# Designing an antibody Fv against a Bacteroidales Ig-like protein

Target, a bacterial Ig-like domain-containing protein (possibly one domain of it): MLETYINSLDIRMELEDSIFSMYPDTLHMNIINNSDYKLLTGSRYSMKYFESGIWKSISQLENTIWADVEIPVDPQSSRGSDAILFIRNLKPGRYRIEKEFSIVIPTIKRSPNNIRITLSDEFILK

Starting Fv: VH: EVQLVESGGGLVQPGGSLRLSCAASGFTIDFIKMHWVRQAPGKGLEWVASIKASSGSTSYADSVKGRFTISADTSKNTAYLQMNSLRAEDTAVYYCARKPDSSGSGNALHYWGQGTLVTVSS VL: DIQMTQSPSSLSASVGDRVTITCRASQSYYNEVAWYQQKPGKAPKLLIYSTNKLQSGVPSRFSGSRSGTDFTLTISSLQPEDFATYYCQQKDVIYYTFGQGTKVEIK

Predicted structure:
């Protein structure tokens, strides 16, 4: 019931560019919040590489120390956000960037007010 | 070579419906935002809608929100614009378009189709 | 919502003239404008993206600039093939807005 309701919310993340011939320094993202809830995120993201039919985590990002920032996305709004690519020697292939968001529900002050969703989009490095 | 080919335009009565298609070639639409832009006879350009298939995100101009639906079928490499509750002011040439190949160019539209004419008249 | 006010709506000029066309954005938080040329019966042709970056294959007599919320397209020396209608366009995250157009006519 709660999962079904959360999945019905129109919240998306899209990359501005998804096809690169040269290794980019920055991924420019648009976050689209067509829900009635405020979203929170930070600088943290994860990435996966598509290989042999499966998505594999990029382990260097798993141990990264991230800046302690809070980035709000208001209800019924959209916002640009940038991911600085720390990993340099990425090989050509198909990637997925993933980013966690918290959905703020004002009437809940305990762990349910930290309802989390993961948004993603894909890119190709040639 | 990148090509975009619109189809599905025609004459329709007010209140009617029409579906436009944009067949893409030379790239896969999965990862590229696709746009519809229209131009009424003798008038300027008006952005209508956009879709990015990989993320599922869509956006619409206020003038068409609730009446038009943009969609994509990645297996056919085709974007669609379903137009319902058509009005005389929707009469226009409808173009599909996409960004330039250069990174950092996502504010702009470089590849355009030839356009398909939609006429809404009784 | 970003609104673009483009001026002038039309102008007359001679071959060799320096021509400037201005777009004013209603808000200043996004600084990326594209410029297009359109001839009758044709789809628009991209000239400038990201305010001042020349699209591949576009002659260097075209340039773009910005001052505050005013964006300018300049044709340094007008050529016979430049008589057309020009549009600016801005993007607010995921919403796109075109100016009203400027028709450049031969004097």
């Amino acid at each position: 019931m709660l999962e079904t309701y959360i999945n019905s919310l129109d919240i998306r993340m899209e990359l501005e560019d998804s096809i690169f011939s040269m290794y980019p320094d920055t991924l420019h993202m648009n976050i689209i919040n067509n829900s009635d809830y405020k979203l929170l995120t930070g600088s943290r993201y994860s990435m996966k590489y598509f290989e042999s039919g499966i998505w594999k985590s990029i382990s260097q990002l798993e141990n990264t120390i991230w800046a302690d920032v809070e980035i709000p996305v208001d209800p019924q709004s959209s916002r640009g956000s940038d991911a600085i690519l720390f990993i340099r020697n990425l090989k050509p292939g198909r990637y997925r960037i993933e980013k966690e968001f918290s959905i703020v529900i004002p009437t809940i002050k305990r762990s349910p007010n930290n309802i989390r969703i993961t948004l993603s989009d894909e890119f190709i490095l040639k | 070579e990148v090509q975009l080919v619109e189809s599905g335009g025609g004459l329709v009565q007010p209140g009617g419906s029409l579906r436009l298609s944009c067949a893409a070639s030379g790239f896969t639409i999965d990862f590229i935002k696709m746009h519809w832009v229209r131009q009424a006879p003798g008038k300027g350009l008006e952005w209508v809608a956009s879709i990015k298939a990989s993320s599922g995100s869509t956006s619409y101009a206020d003038s068409v929100k609730g009446r038009f639906t943009i969609s994509a079928d990645t297996s056919k490499n085709t974007a669609y614009l379903q137009m319902n509750s058509l009005r005389a002011e929707d009469t226009a040439v409808y173009y599909c378009a996409r960004k330039p190949d250069s990174s950092g160019s996502g504010n702009a539209l470089h590849y355009w189709g030839q356009g398909t004419l939609v006429t809404v008249s009784s | 919502d970003i609104q673009m006010t483009q001026s002038p709506s039309s102008l007359s000029a001679s071959v060799g003239d320096r021509v400037t066309i201005t777009c004013r954005a209603s808000q200043s938080y996004y600084n990326e404008v594209a410029w297009y040329q359109q001839k009758p019966g044709k789809a628009p042709k991209l000239l400038i993206y990201s305010t001042n970056k020349l699209q591949s294959g576009v002659p260097s007599r075209f340039s773009g600039s910005r001052s505050g919320t005013d964006f300018t397209l300049t044709i340094s020396s007008l050529q016979p093939e430049d008589f057309a209608t020009y549009y600016c366009q801005q993007k607010d995250v995921i919403y796109y807005t075109f100016g009203q157009g400027t028709k450049v006519e031969i004097k």

The site combines an acidic stretch of the target (E14, E16, D17) and nearby D121 and E122 with hydrophobic I19, F20 and I124. The heavy chain covers most of this, while the light chain reaches E16 and a patch around N30, I32, S78 and R79. Numbering is sequential along each chain. All structures and binding effects here are computed, not measured.

## The heavy loops and the light-chain edge

Heavy K52H, S55H and G56E together are predicted to be strongly damaging relative to the starting Fv, our initial working design. No reliable pose emerges. Heavy K52 normally forms a salt bridge with target D121 and hydrogen bonds to S18 and the L15 backbone. Shorter, mostly neutral histidine probably cannot do the same, though the other replacements may contribute.

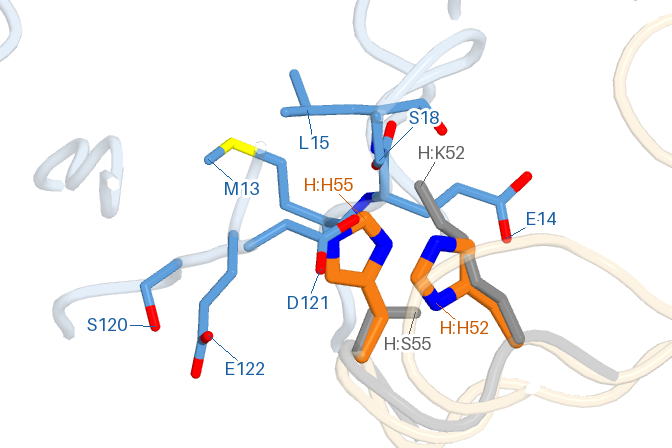
Heavy K52H and S55H overlaid on the earlier pose near target E14, L15, S18 and D121, with old side chains gray, new ones orange and target residues blue. Dashes in these pictures mark polar contacts in a single prediction; the discussion ignores those that don't recur across predictions.

Combining heavy K52M, S55Y and S103K is also predicted to be very damaging, with no dependable pose. Methionine has roughly lysine's reach but lacks its charged tip. The serines that lay against target E14 and F20, respectively, become much larger too, so the cause is unresolved.

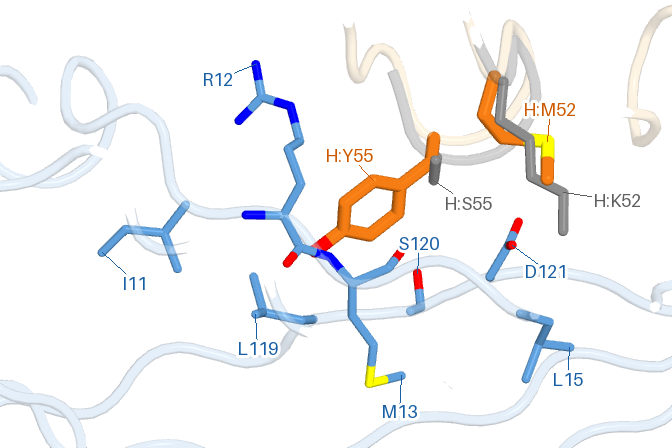
Heavy K52M and S55Y overlaid on the earlier pose near target R12, L15 and D121.

For heavy S103F with light I94P and Y96W, the prediction is severe damage and an uncertain pose. Phenylalanine might seem a natural partner for target F20. However, proline removes the isoleucine resting on target N30, I32 and S78 and may distort CDR-L3, while tryptophan enlarges a residue that only grazed target E16.

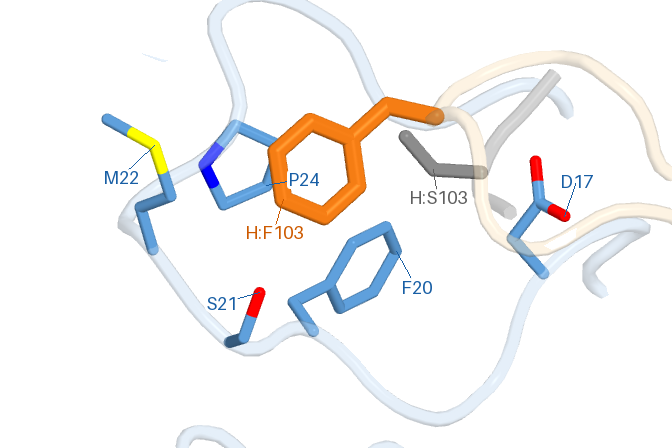
Heavy S103F near target D17, F20 and M22.

Heavy S54A plus S57G is predicted to be highly damaging, and the model cannot place the Fv confidently. These serines hydrogen-bond to target D121 and E14, respectively. Removing both hydroxyls plausibly costs CDR-H2 much of its hold on the acids.

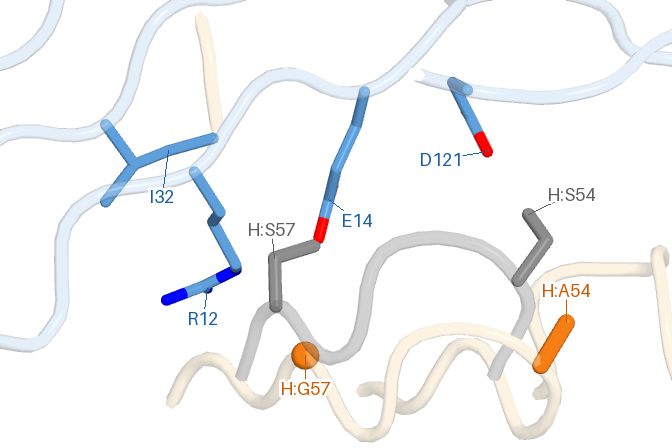
Heavy S54A and S57G near target R12, E14 and D121.

The mutant with heavy S55H, heavy G106V and light Y30L is predicted to be strongly damaging. Where serine touched target E14, histidine lies against R12 and D121 and hydrogen-bonds to the M13 and S120 backbones. But heavy S54 and G104 lose their hydrogen bonds to target D121 and D17, and light I94 leaves target S78. The valine and leucine add no steady contacts. New bonds apparently fail to compensate for established ones.

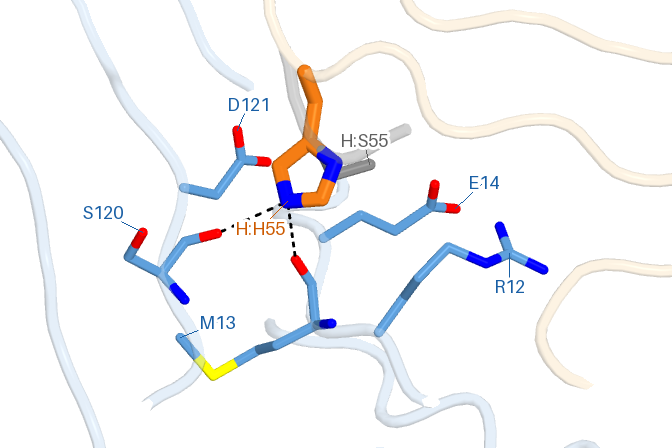
Heavy S55H among target R12, M13, E14, S120 and D121.

Heavy G56L, K99R and G106R are jointly predicted to be damaging. The leucine's backbone hydrogen-bonds to target R12, heavy R99 preserves the salt bridge with target D17, and heavy R106 reaches target E16, D17 and H28. Heavy G104 loses its bond to target D17, and the extra bulk may strain loops that relied on glycine.

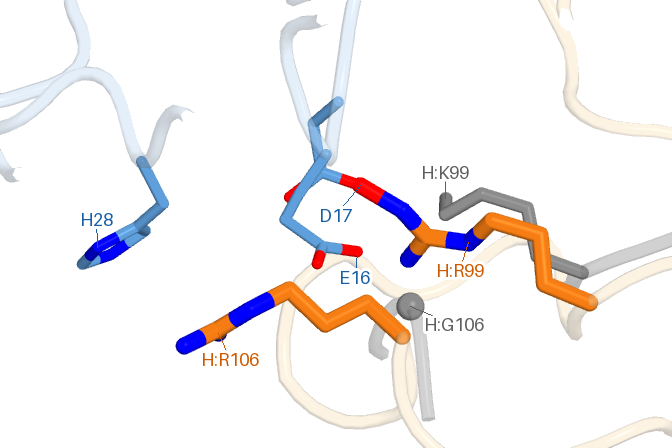
Heavy K99R and G106R beside target E16, D17 and H28.

## CDR-H2 beside target D121

On its own, heavy S55T is predicted to be damaging. Threonine keeps serine's contact with target E14 and adds D121, and the backbones of heavy 55 and 56 both hydrogen-bond to target R12. These gains do not explain the outcome.

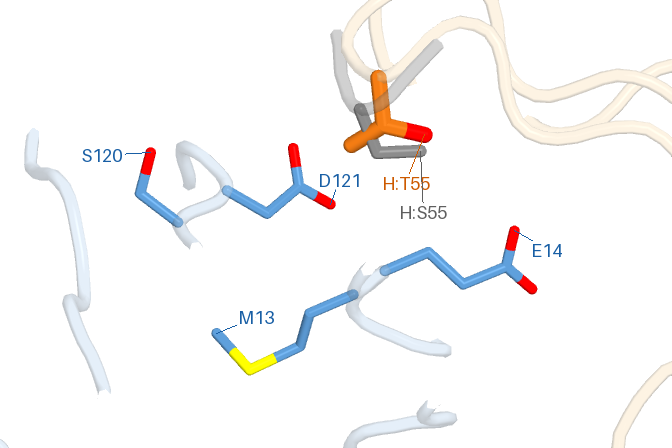
Heavy S55T near target M13, E14, S120 and D121.

Heavy S54T is predicted to be advantageous and joins the working design. The hydrogen bond to target D121 survives, and the larger side chain now touches E122. Heavy F31 also gains contact with target S18, and the heavy S55 backbone bonds to target D121. The added methyl probably improves the fit while sparing the useful hydroxyl.

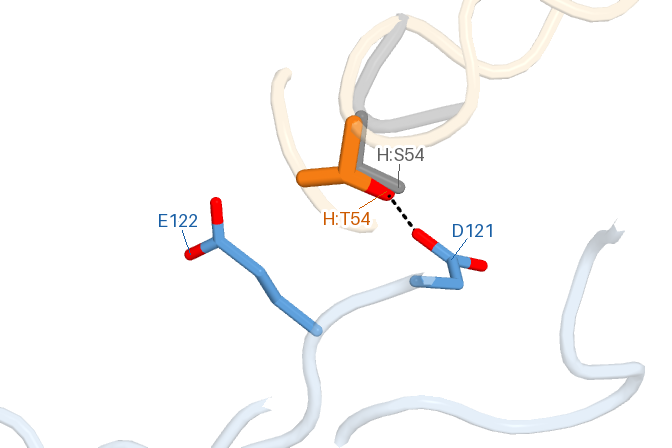
Heavy S54T beside target D121 and E122.

## CDR-L3 and the rim of the site

With light V93G, the prediction is severe damage, and no convincing pose remains. Valine nestles against target N30, S78 and R79. Glycine removes that packing and may loosen the loop, suggesting that even this polar patch needs a side chain to cover it.

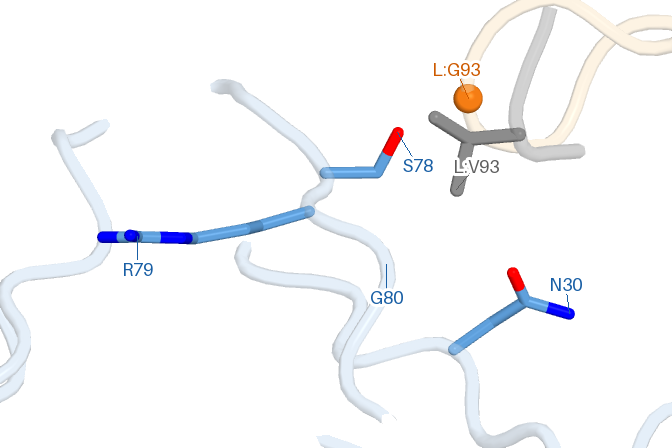
Light V93G near target N30, S78, R79 and G80.

Heavy D30K with S105G is predicted to be advantageous, and both are carried forward. The aspartate had no steady contact, and the lysine sits near target R94, a like charge that hardly explains a gain. Glycine gives up serine's faint contact with target D17, and heavy G104 loses its bond there. Meanwhile, heavy K33 and K99 gain salt bridges to target E16, and heavy S102 meets target F20. CDR-H3 may be settling differently, but neither replacement is tested alone.

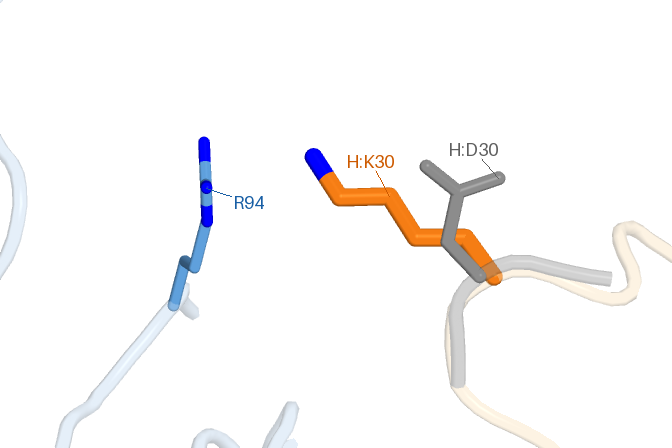
Heavy D30K near target R94.

## Around the acidic stretch

Heavy T54E, S57D and P100I are predicted to be very damaging as a set, leaving the pose undetermined. The first two put carboxylates where hydroxyls bonded to target D121 and E14, so repulsion is likely. The proline scarcely touched target D17 but may have shaped CDR-H3.

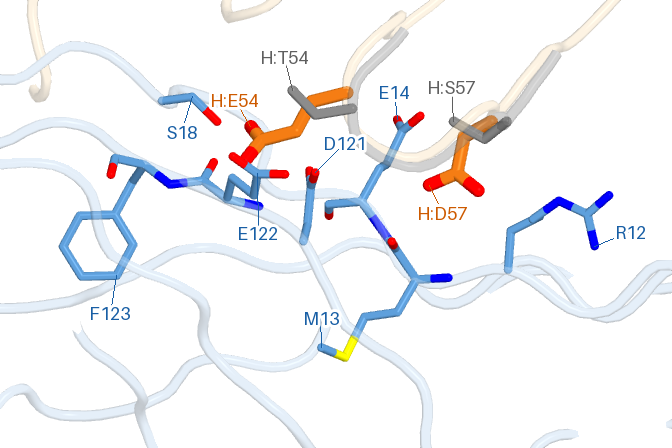
Heavy T54E and S57D overlaid on the earlier pose near target R12, E14, D121 and E122.

Pairing heavy I32M with light K91Y brings severe predicted damage and no trustworthy pose. Methionine changes the shape presented to target I19, while tyrosine cannot reproduce the lysine's salt bridge with target E16. The lost charge is a plausible cause, though it is not isolated.

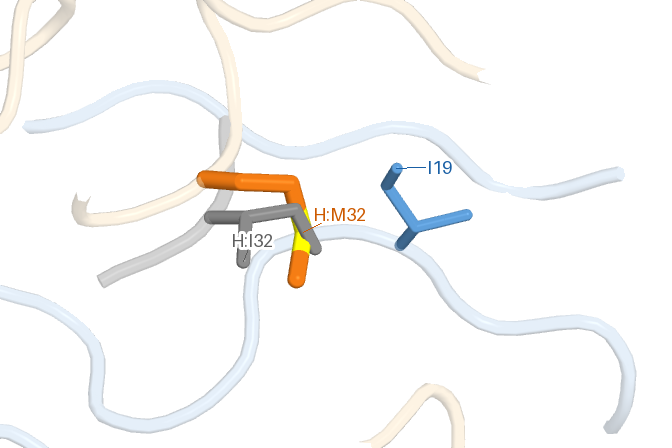
Heavy I32M beside target I19.

Heavy K52Q alone is predicted to be strongly damaging, again without a reliable pose. Glutamine can donate hydrogen bonds, but it is shorter and neutral. Together with the histidine and methionine mutants, this suggests that linking target L15, S18 and D121 takes both length and positive charge.

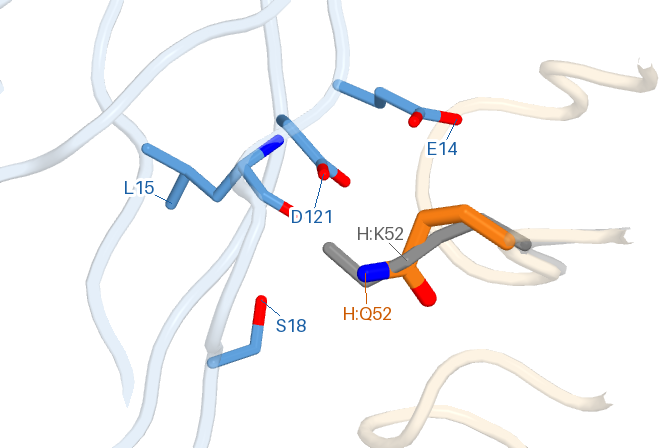
Heavy K52Q overlaid on the earlier pose near target E14, L15, S18 and D121.

## The CDR-H2 turn, the CDR-H3 tip and CDR-L3

Heavy S55V, S102G and S103P together are predicted to be advantageous and enter the working design. Valine still touches target E14 and D121, while its backbone hydrogen bond switches from D121 to R12. Heavy G102 trades contact with target F20 for a bond between its backbone and that of I19. Proline takes over F20, from a position that had lost steady contact.

Heavy K52 also gains contact with target E14, although heavy F31 and T54 leave target E122 and heavy I32 leaves target I19. A glycine-proline turn may suit this hydrophobic loop. Valine cannot be credited separately, especially as threonine made similar contacts and fared worse in an earlier background.

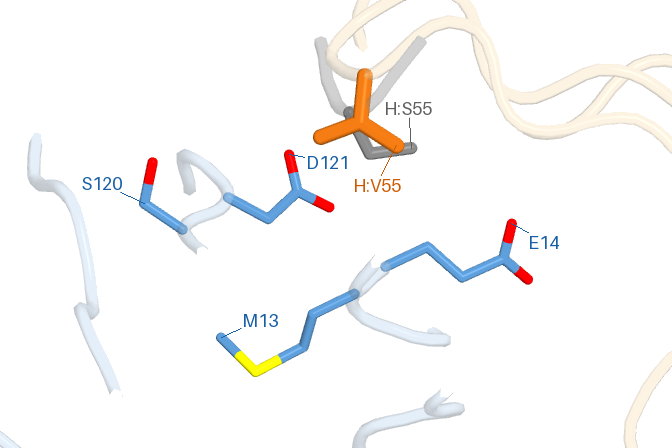
Heavy S55V near target M13, E14, S120 and D121.

Heavy N107Q with light V93E is predicted to be highly damaging, and no clear pose forms. The asparagine only brushed target E16, making the valine the likelier cause. Glutamate might be expected to pair with target R79, but this result and the glycine mutant both fit a need for compact, nonpolar packing.

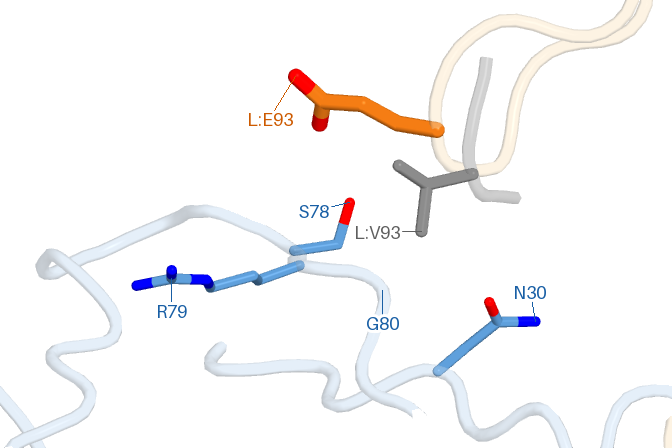
Light V93E overlaid on the earlier pose near target N30, S78, R79 and G80.

## The whole interface

The best design carries heavy D30K, S54T, S55V, S102G, S103P and S105G with an unchanged light chain. It is predicted to be much better than the start, with a confidently modelled interface.

Its sequence: VH: EVQLVESGGGLVQPGGSLRLSCAASGFTIKFIKMHWVRQAPGKGLEWVASIKATVGSTSYADSVKGRFTISADTSKNTAYLQMNSLRAEDTAVYYCARKPDGPGGGNALHYWGQGTLVTVSS VL: DIQMTQSPSSLSASVGDRVTITCRASQSYYNEVAWYQQKPGKAPKLLIYSTNKLQSGVPSRFSGSRSGTDFTLTISSLQPEDFATYYCQQKDVIYYTFGQGTKVEIK

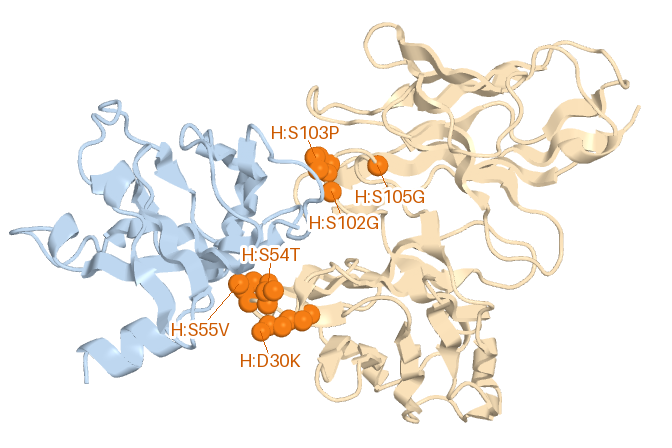
The final complex, with the target pale blue, the binder pale orange and side chains that differ from the start as orange spheres.

The predictions favor lysines facing the target's acids: heavy K52 at D121, heavy K33 at E14 and E16, heavy K99 at D17 and light K91 at E16. Of these, the evidence is most direct for heavy K52. Beside it, they favor small hydroxyl side chains, with heavy T54 bonding to target D121 and heavy S57 to target E14.

Nonpolar packing completes the modelled interface. Heavy F31 covers target I19 and I124, the heavy G102-P103 turn meets target I19 and F20, and light V93 and I94 cover the patch around target N30 and S78.

The predictions argue against neutralizing heavy K52 or making light V93 glycine. With less certainty, since those replacements come in groups, they also disfavor acids in CDR-H2 or at light 93, loss of the hydroxyls at heavy 54 and 57, and bulky residues at heavy 55, 56 and 106.